# Antibody mutations at a β-sheet face of an LPS-assembly lipoprotein

A glutamine on an exposed β-strand marks this site, where it meets two tyrosines of the starting antibody Fv. The target is an LPS-assembly lipoprotein from Phyllobacteriaceae, possibly a single domain of it. All structures and changes in binding described here are predicted, not measured.

Target sequence: MTGSVNDNIRSKLASISINQPGDRVTQEVRNNLIFLFGGGAGEPTSPVYSLQLGISSRDLSLLLVQNATNDKSGQPTAGSMRMTGNYTLTRLSDGKVVGNGTRIVTADYDAPRQRYAVLRAQRDANIRAAREVAEAINLSIAQDLSKL

Starting Fv: VH: DVQLQESGPSLVKPSQTLSLTCSVTGDSDRKGYYSWIRKFPGNRLEYMGYVLSTGWTSYNPSLKSRISITRDTSKNQYYLDLNSVTTEDTATYYCANNLLSYWGQGTLVTVSA VL: DIVLTQSPATLSVTPGNSVSLSCRASQSVGVFFHWYQQKSHESPRLLIKFVSHTSSGIPSRFSGSGSGTDFTLSINSVETEDFGMYFCQQSFSNHSTFGGGTKLEIK

A model of the two together, with the target as the first chain:
């Protein structure tokens, strides 16, 4: 019973096709979801579901400036990347939306004084946030599919 | 069973904003996403953009500086605003649901001085 | 942009005969490929989604095939109600695009 339900959900996840995003952040989330859905088997050739993603990333470090009052010690500035993942899951046979939602994650990073190191740290935070948002979306979709 | 209907002005002057409304019925759970498409004279279709049920939007890059797609979930209505129109924006404008399975009847908008 | 090239631009056919309409993408679009029909004074109507999945209410004489960059809409035994415009669409990229259309007309 339980194993049959898990196999059914796993089969449905593997039948989800995801639109190709136009930006790097959405592509990173998409790549993680392809792996989570197919377990390395890649994208389906005969999809049963379509997934539309809407991903945004905002660096909350705009609120974290080096303090001009007392922070001249050279201490590292911490940063935080907030990623919002919107998704809509549609069944192709009838066009019905079978699940949708929003997931928000935050990934922290050290913001060193060197500008090139900051850019690398921000990119690494985006990669970590993309993985976490993909995992959250995957769990939500599995739940949505279990209700079918 | 989803029905869509476009409404708005049929004539707009150059440099003004084109504003259209898509009214949706039969979408009982209101969870889909909705798109705007236009058809130019000469049978060319152009995908303009969409809005998800959460308010997230995606726009055609060639329109991104001029387009806004919004929604009012309480009225189940979706809106298109296209700024700074020219005669080249003369087209029949359609709204459609997800996967473009259902389309409105279309509304012809002419941009003319 | 992903460019979709439909051929032929116009296809004349006698009712009862079968036809094939071609659409070629400038790059691979995977399975994110769809076909629409538009008759005079009507809105576009989804025929085939995701290459080969017939939309609800579409007659079985319509079928889709292809992969990657080359796609075909087949109409077996064309009926008089089938005349009109046919468009292909890719939804692979965030910027979806349509083909230029094929006009199916009576011979």
């Amino acid at each position: 019973m339980t194993g049959s339900v898990n196999d059914n959900i796993r089969s449905k996840l593997a039948s989800i096709s995801i639109n190709q995003p136009g930006d790097r952040v959405t592509q990173e989330v998409r790549n993680n979801l392809i792996f989570l859905f197919g377990g390395g088997a890649g994208e389906p050739t005969s999809p049963v579901y379509s997934l539309q993603l809407g991903i945004s990333s905002r660096d909350l470090s705009l609120l974290l400036v080096q303090n001009a009052t007392n922070d001249k010690s050279g201490q590292p500035t911490a940063g935080s990347m907030r990623m919002t993942g919107n998704y809509t899951l549609t069944r192709l046979s009838d066009g019905k939306v079978v699940g949708n939602g929003t997931r928000i994650v935050t990934a922290d990073y050290d913001a060193p004084r060197q500008r090139y190191a900051v850019l690398r740290a921000q990119r690494d935070a985006n990669i970590r946030a993309a993985r976490e948002v993909a995992e959250a979306i995957n769990l939500s979709i599995a739940q949505d599919l279990s209700k079918l | 069973d989803v029905q869509l209907q476009e409404s708005g002005p049929s004539l707009v002057k150059p440099s003004q904003t084109l504003s259209l409304t898509c009214s949706v019925t039969g979408d009982s759970d209101r969870k889909g996403y909705y798109s705007w498409i236009r058809k130019f004279p000469g049978n060319r279709l152009e995908y303009m953009g969409y809005v998800l049920s959460t308010g997230w939007t995606s726009y055609n890059p060639s329109l991104k500086s001029r387009i806004s797609i919004t929604r009012d979930t309480s009225k189940n209505q979706y809106y298109l605003d296209l700024n700074s129109v020219t005669t080249e924006d003369t087209a029949t404008y359609y709204c459609a649901n997800n996967l473009l399975s259902y389309w409105g009847q279309g509304t012809l908008v002419t941009v003319s001085a | 942009d992903i460019v979709l090239t439909q051929s032929p631009a116009t296809l004349s056919v006698t009712p009862g005969n079968s036809v094939s309409l071609s659409c070629r993408a400038s790059q691979s679009v995977g399975v994110f490929f769809h076909w629409y029909q538009q008759k005079s004074h009507e809105s576009p109507r989804l025929l085939i989604k995701f290459v080969s999945h017939t939309s609800s209410g579409i007659p079985s004489r319509f079928s889709g095939s292809g992969s990657g960059t080359d796609f075909t809409l087949s109409i077996n035994s064309v009926e008089t109600e089938d005349f009109g415009m046919y468009f292909c669409q890719q939804s692979f990229s965030n910027h979806s695009t349509f083909g230029g259309g094929t006009k199916l007309e009576i011979k």

Binder residues are labelled HC (heavy chain) or LC (light chain), and numbering is sequential along each chain. Each round is compared with the parent sequence, the best design up to that point.

## Round 1: LC K49D/F50M

Framework residue LC K49 touches target L92 and hydrogen-bonds to its backbone, while LC F50 in CDR-L2 rests against target P47, S50 and L92. The K49D/F50M change sharply decreases predicted affinity. The variant has no reliable pose. Losing both a hydrogen-bond donor and an aromatic ring may unseat this edge of the interface.

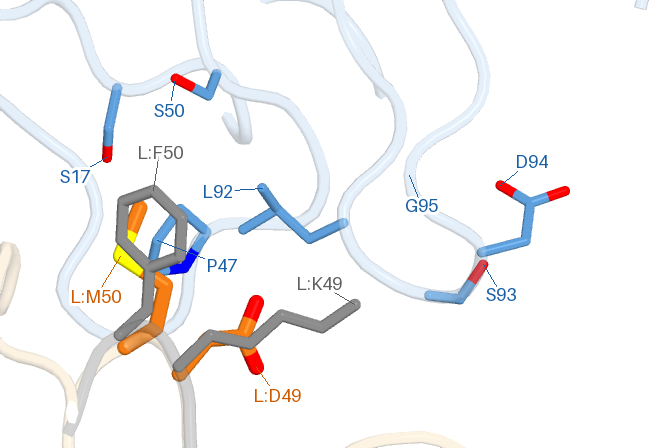
LC K49D/F50M, laid onto the parent pose near target P47, S50 and L92, with old side chains gray, new ones orange and target residues blue. Only one of the repeated predictions is pictured each time, with dashes for its possible hydrogen bonds; a bond that most other predictions lack is treated as absent in the text.

## Round 2: HC K31R/Y50Q

HC K31 in CDR-H1 lies against target V97 and N100, with a backbone hydrogen bond to N100. HC Y50 in CDR-H2 touches and hydrogen-bonds to target Q52. The outcome is a predicted gain in binding, and both mutations are carried forward. The arginine keeps both neighbours and now bonds to the V97 backbone, while the glutamine only grazes Q52. Arginine's several donors may suit an exposed strand edge, but neither mutation is isolated.

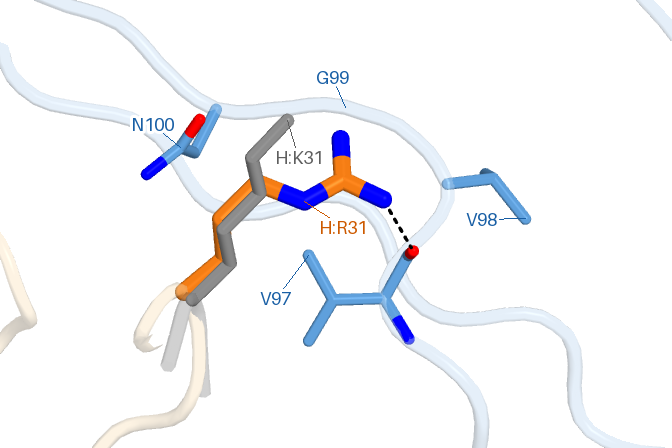
HC K31R beside target V97 to N100.

## Round 3: HC W56F/L99V

HC W56 in CDR-H2 covers target G54 and N86, and HC L99 in CDR-H3 touches target T90. Following W56F/L99V, predicted binding is essentially unaltered, so the parent stays. The phenylalanine adds target I55, the shorter valine makes no lasting contact, and neighbouring contacts shift. A smaller ring seems sufficient over the glycine, unless opposing effects cancel.

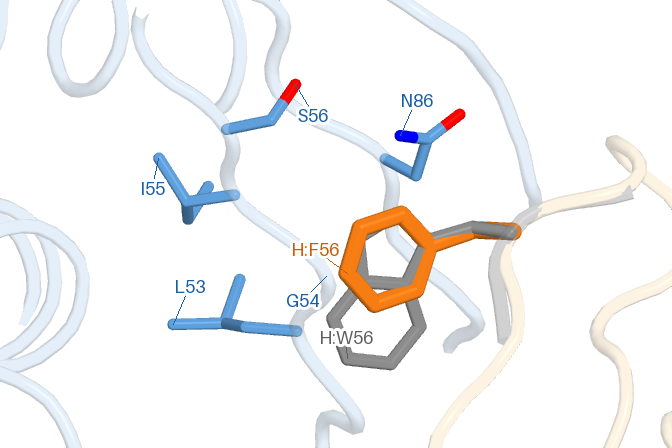
HC W56F beside target G54, I55 and N86.

## Round 4: LC F92Y/N94K

In CDR-L3, LC F92 touches target Q20 and pairs with it backbone to backbone, while LC N94 hydrogen-bonds to target N19 and Q52. With F92Y/N94K, the Fv is predicted to bind more loosely. The tyrosine keeps the Q20 contacts and adds N19, but the lysine merely touches target G22. The two lost amide hydrogen bonds are a plausible cost.

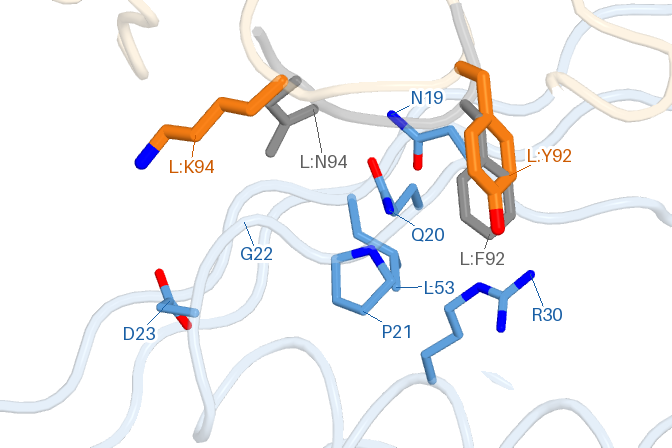
LC F92Y/N94K near target N19 to G22.

## Round 5: HC R31I and LC V31M

HC R31 engages target V97 and N100, and LC V31 in CDR-L1 touches target P47. The change greatly decreases predicted affinity. No dependable pose emerges, so contacts cannot explain the loss. The β-branched isoleucine or the longer methionine could be a poor fit.

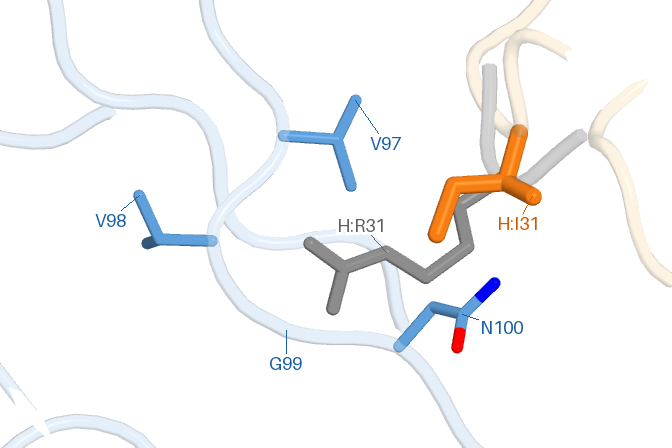
HC R31I beside target V97 to N100.

## Round 6: HC R31K and LC F32G

HC R31 bonds to the target V97 backbone, and LC F32 in CDR-L1 covers target S17, I18 and N19. The outcome is no real change in predicted binding, and the parent is retained. The lysine still touches V97 and N100 without that bond, and the glycine has no stable contact. New contacts from LC V31, F50 and N94 may compensate.

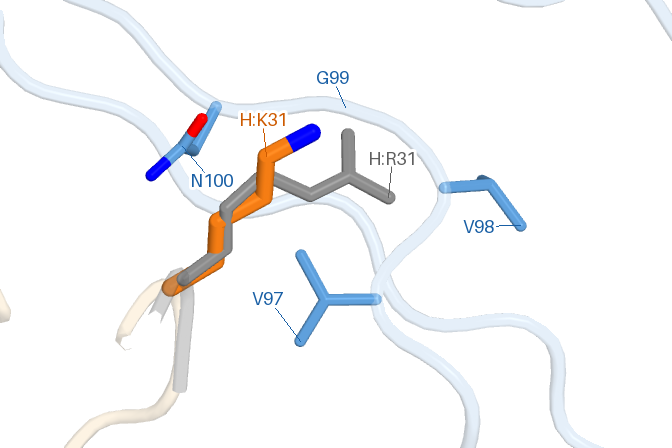
HC R31K beside target V97 to N100.

## Round 7: HC L52M

HC L52 in CDR-H2 only brushes target Q52, G54, N86 and T88. Following L52M, predicted binding is enhanced, and this variant becomes the parent. The methionine settles against target Q52, L53 and N86, and HC D29 gains contact with target V97. A flexible, unbranched chain probably reaches a sheet surface that leucine leaves loosely covered.

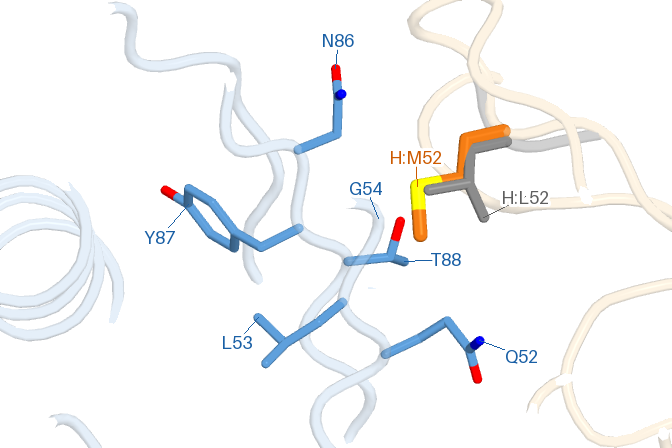
HC L52M beside target Q52, L53, G54 and N86.

## Round 8: LC F32W/H53I

LC F32 covers target S17 to N19, whereas LC H53 in CDR-L2 scarcely reaches target P47. This pair is predicted to bind more tightly and is carried forward. The tryptophan keeps the old contacts, adds target S50 and hydrogen-bonds to S17, while the isoleucine meets target L92. HC Y33 and N98 also gain hydrogen bonds to target Q52 and T90. A broader ring with an NH donor and a new hydrophobic contact may both contribute.

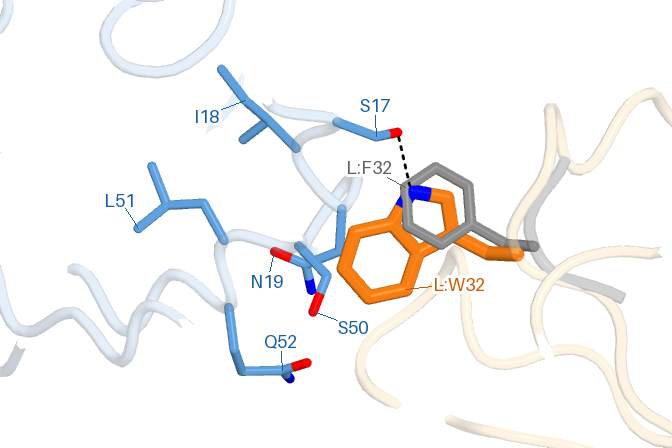
LC F32W beside target S17, I18, N19 and S50.

## Round 9: HC G32L and LC F92T

HC G32 in CDR-H1 sits just within reach of target T88 and V97. LC F92 now spans target N19, Q20 and R30. The change strongly decreases predicted affinity. The leucine touches V97, the threonine keeps only its Q20 contacts, and HC M52 loses target L53. Crowding at the former glycine, loss of the ring, or both could be responsible.

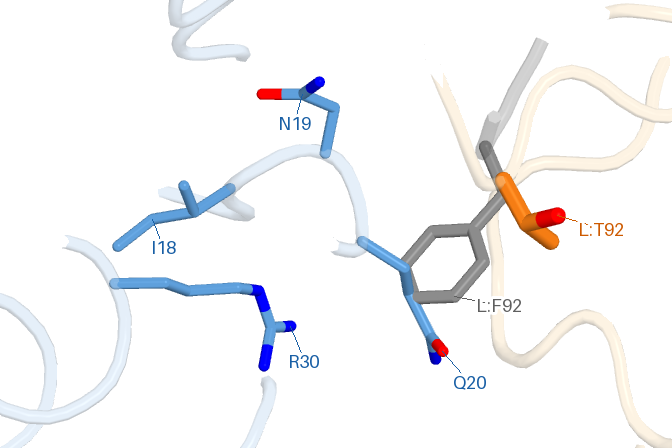
LC F92T beside target N19, Q20 and R30.

## Round 10: HC M52N and LC W32N

HC M52 lies across target Q52 to G54 and N86, while LC W32 covers target S17 to N19 and S50. The outcome is a large predicted loss of binding. HC N52 makes only a hydrogen bond to N86, LC N32 barely reaches its strand, and the bonds to target Q52 and T90 gained in round 8 disappear. Small amides apparently cannot replace this much packing.

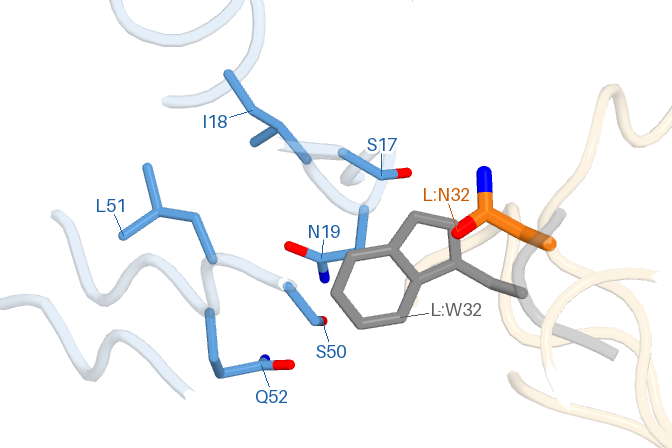
LC W32N beside target S17 to N19 and S50.

## Round 11: HC D27E/D29E

In CDR-H1, HC D27 forms a salt bridge with target K96, and HC D29 touches target V97 and bonds to its backbone. Following D27E/D29E, predicted binding is about the same, and the parent stays. The longer acids largely lose these contacts, which suggests that this peripheral patch contributes little.

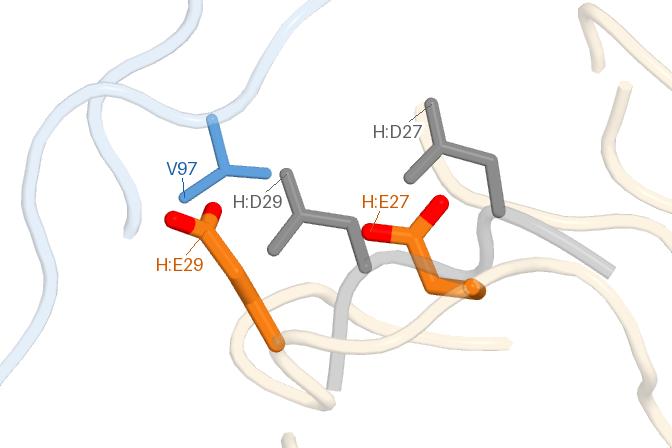
HC D27E/D29E near target V97, with the old binder laid onto the new pose.

## Round 12: HC N98K and LC F92Y

HC N98 in CDR-H3 hydrogen-bonds to target T90, and LC F92 contacts target N19, Q20 and R30. The variant is predicted to bind far more loosely. The lysine trades the T90 bond for contact with target V97, which HC D29 loses, and the tyrosine misses R30. A long cation may fit poorly here. However, F92Y appears in both this loss and that of round 4, so it may share the blame.

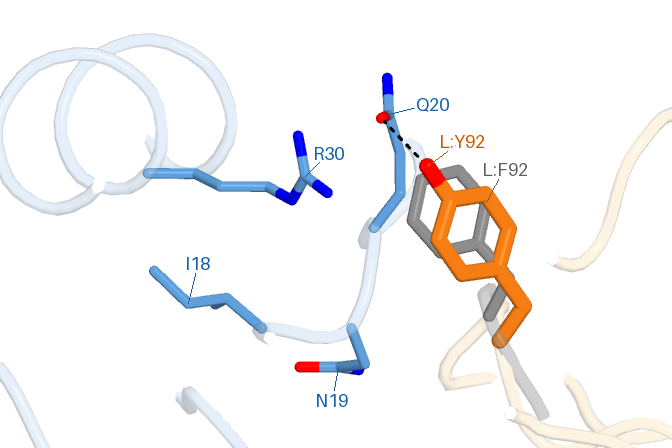
LC F92Y beside target N19, Q20 and R30.

## Round 13: LC W32M/F50Q

LC W32 covers target S17 to N19 and S50, while LC F50 rests on target S50 and L92. The change severely decreases predicted affinity. No trustworthy pose remains, possibly because these neighbouring rings together seat the light chain.

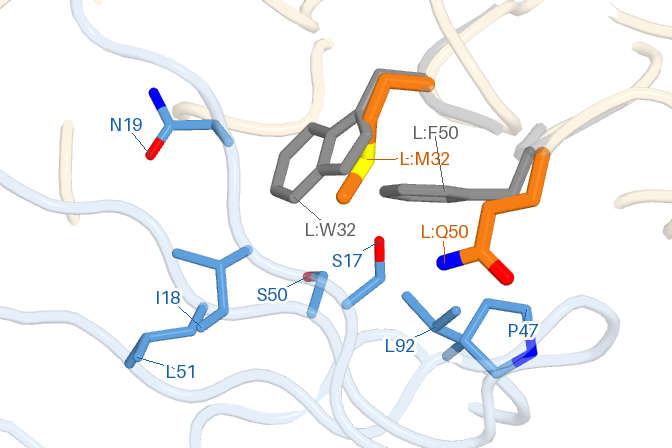
LC W32M/F50Q, laid onto the parent pose near target S17 to N19, S50 and L92.

## Round 14: LC F50L

LC F50, which touches target S50 and L92, is mutated alone. The outcome is a predicted loss of binding. The leucine keeps only L92. Although LC W32 gains a bond to the target I18 backbone, HC N98 and L99 lose target T90, and HC D29 stops packing on target V97. The ring's shape, beyond its hydrophobicity, seems to help position both chains.

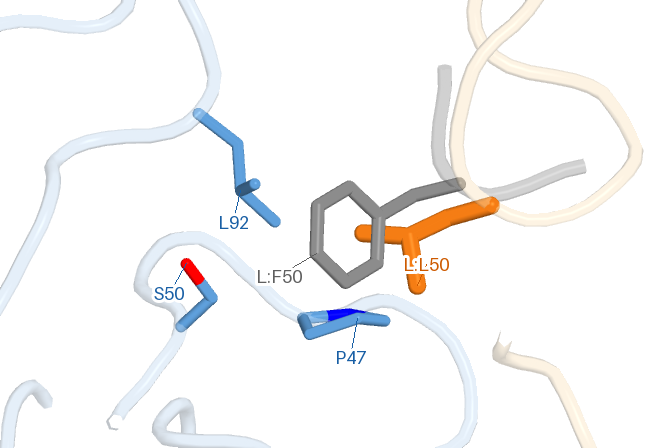
LC F50L beside target P47, S50 and L92.

## Round 15: HC R31L

HC R31 touches target V97 and N100 and bonds to the V97 backbone. Following R31L, predicted binding is effectively unaltered, so arginine stays. The leucine touches N100 and makes a backbone hydrogen bond to it. Positive charge therefore appears dispensable here, which cautions against crediting arginine for round 2.

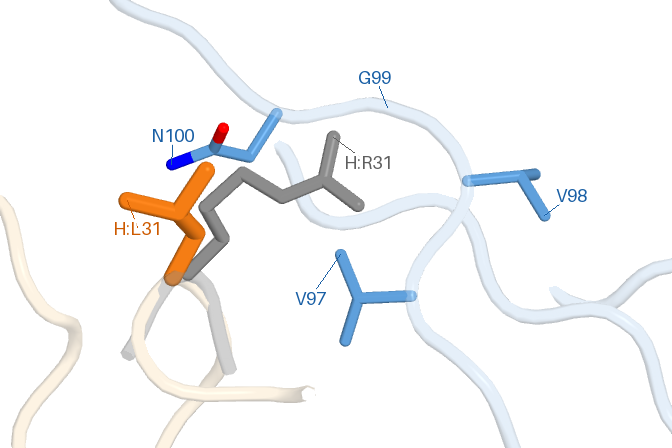
HC R31L beside target V97 to N100.

## Round 16: HC N98Q/L99Q

HC N98 hydrogen-bonds to target T90, and HC L99 rests against it. The variant is predicted to bind much like the parent and is not carried forward. HC Q98 bonds to the target G95 backbone and touches V97, while HC Q99 keeps T90 and bonds to target S50. Neutral amides seem able to find alternative partners here.

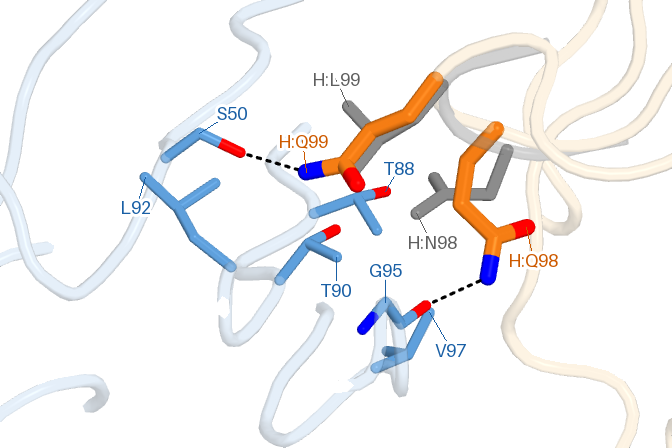
HC N98Q/L99Q near target S50, T90, G95 and V97.

## What the predictions favor

The best design is the round 8 variant, combining HC K31R/Y50Q/L52M with LC F32W/H53I. It has a confidently modelled interface and is predicted to bind far better than the starting Fv.

Final Fv: VH: DVQLQESGPSLVKPSQTLSLTCSVTGDSDRRGYYSWIRKFPGNRLEYMGQVMSTGWTSYNPSLKSRISITRDTSKNQYYLDLNSVTTEDTATYYCANNLLSYWGQGTLVTVSA VL: DIVLTQSPATLSVTPGNSVSLSCRASQSVGVWFHWYQQKSHESPRLLIKFVSITSSGIPSRFSGSGSGTDFTLSINSVETEDFGMYFCQQSFSNHSTFGGGTKLEIK

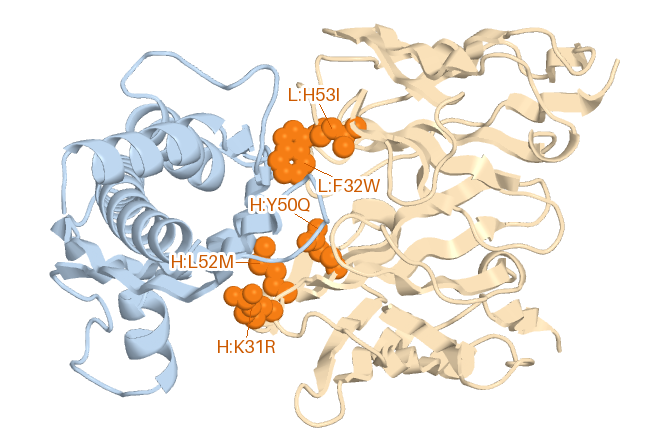
The final complex, with the target pale blue, the binder pale orange and side chains that differ from the start as orange spheres.

The predictions favor broad side chains lying across this largely polar sheet. The clearest single-mutation evidence supports methionine at HC 52, over target Q52 to G54 and N86, and phenylalanine at LC 50, over target S50 and L92. Paired mutations support tryptophan at LC 32 against target S17 to N19, isoleucine at LC 53 against target L92, and phenylalanine at LC 92 along target Q20.

Neutral polar groups supply much of the hydrogen bonding: HC Y33, HC Q50 and LC N94 all bond to target Q52 in the final model, and HC N98 bonds to target T90. HC 27, 29, 31, 56 and 99 tolerate some substitution.

The predictions disfavor replacing the LC F50 ring. With less certainty, because the mutations come in pairs, they also disfavor small polar residues at HC 52, LC 32 or LC 92, lysine at LC 94 or HC 98, aspartate at LC 49, and added bulk at HC 32 or LC 31.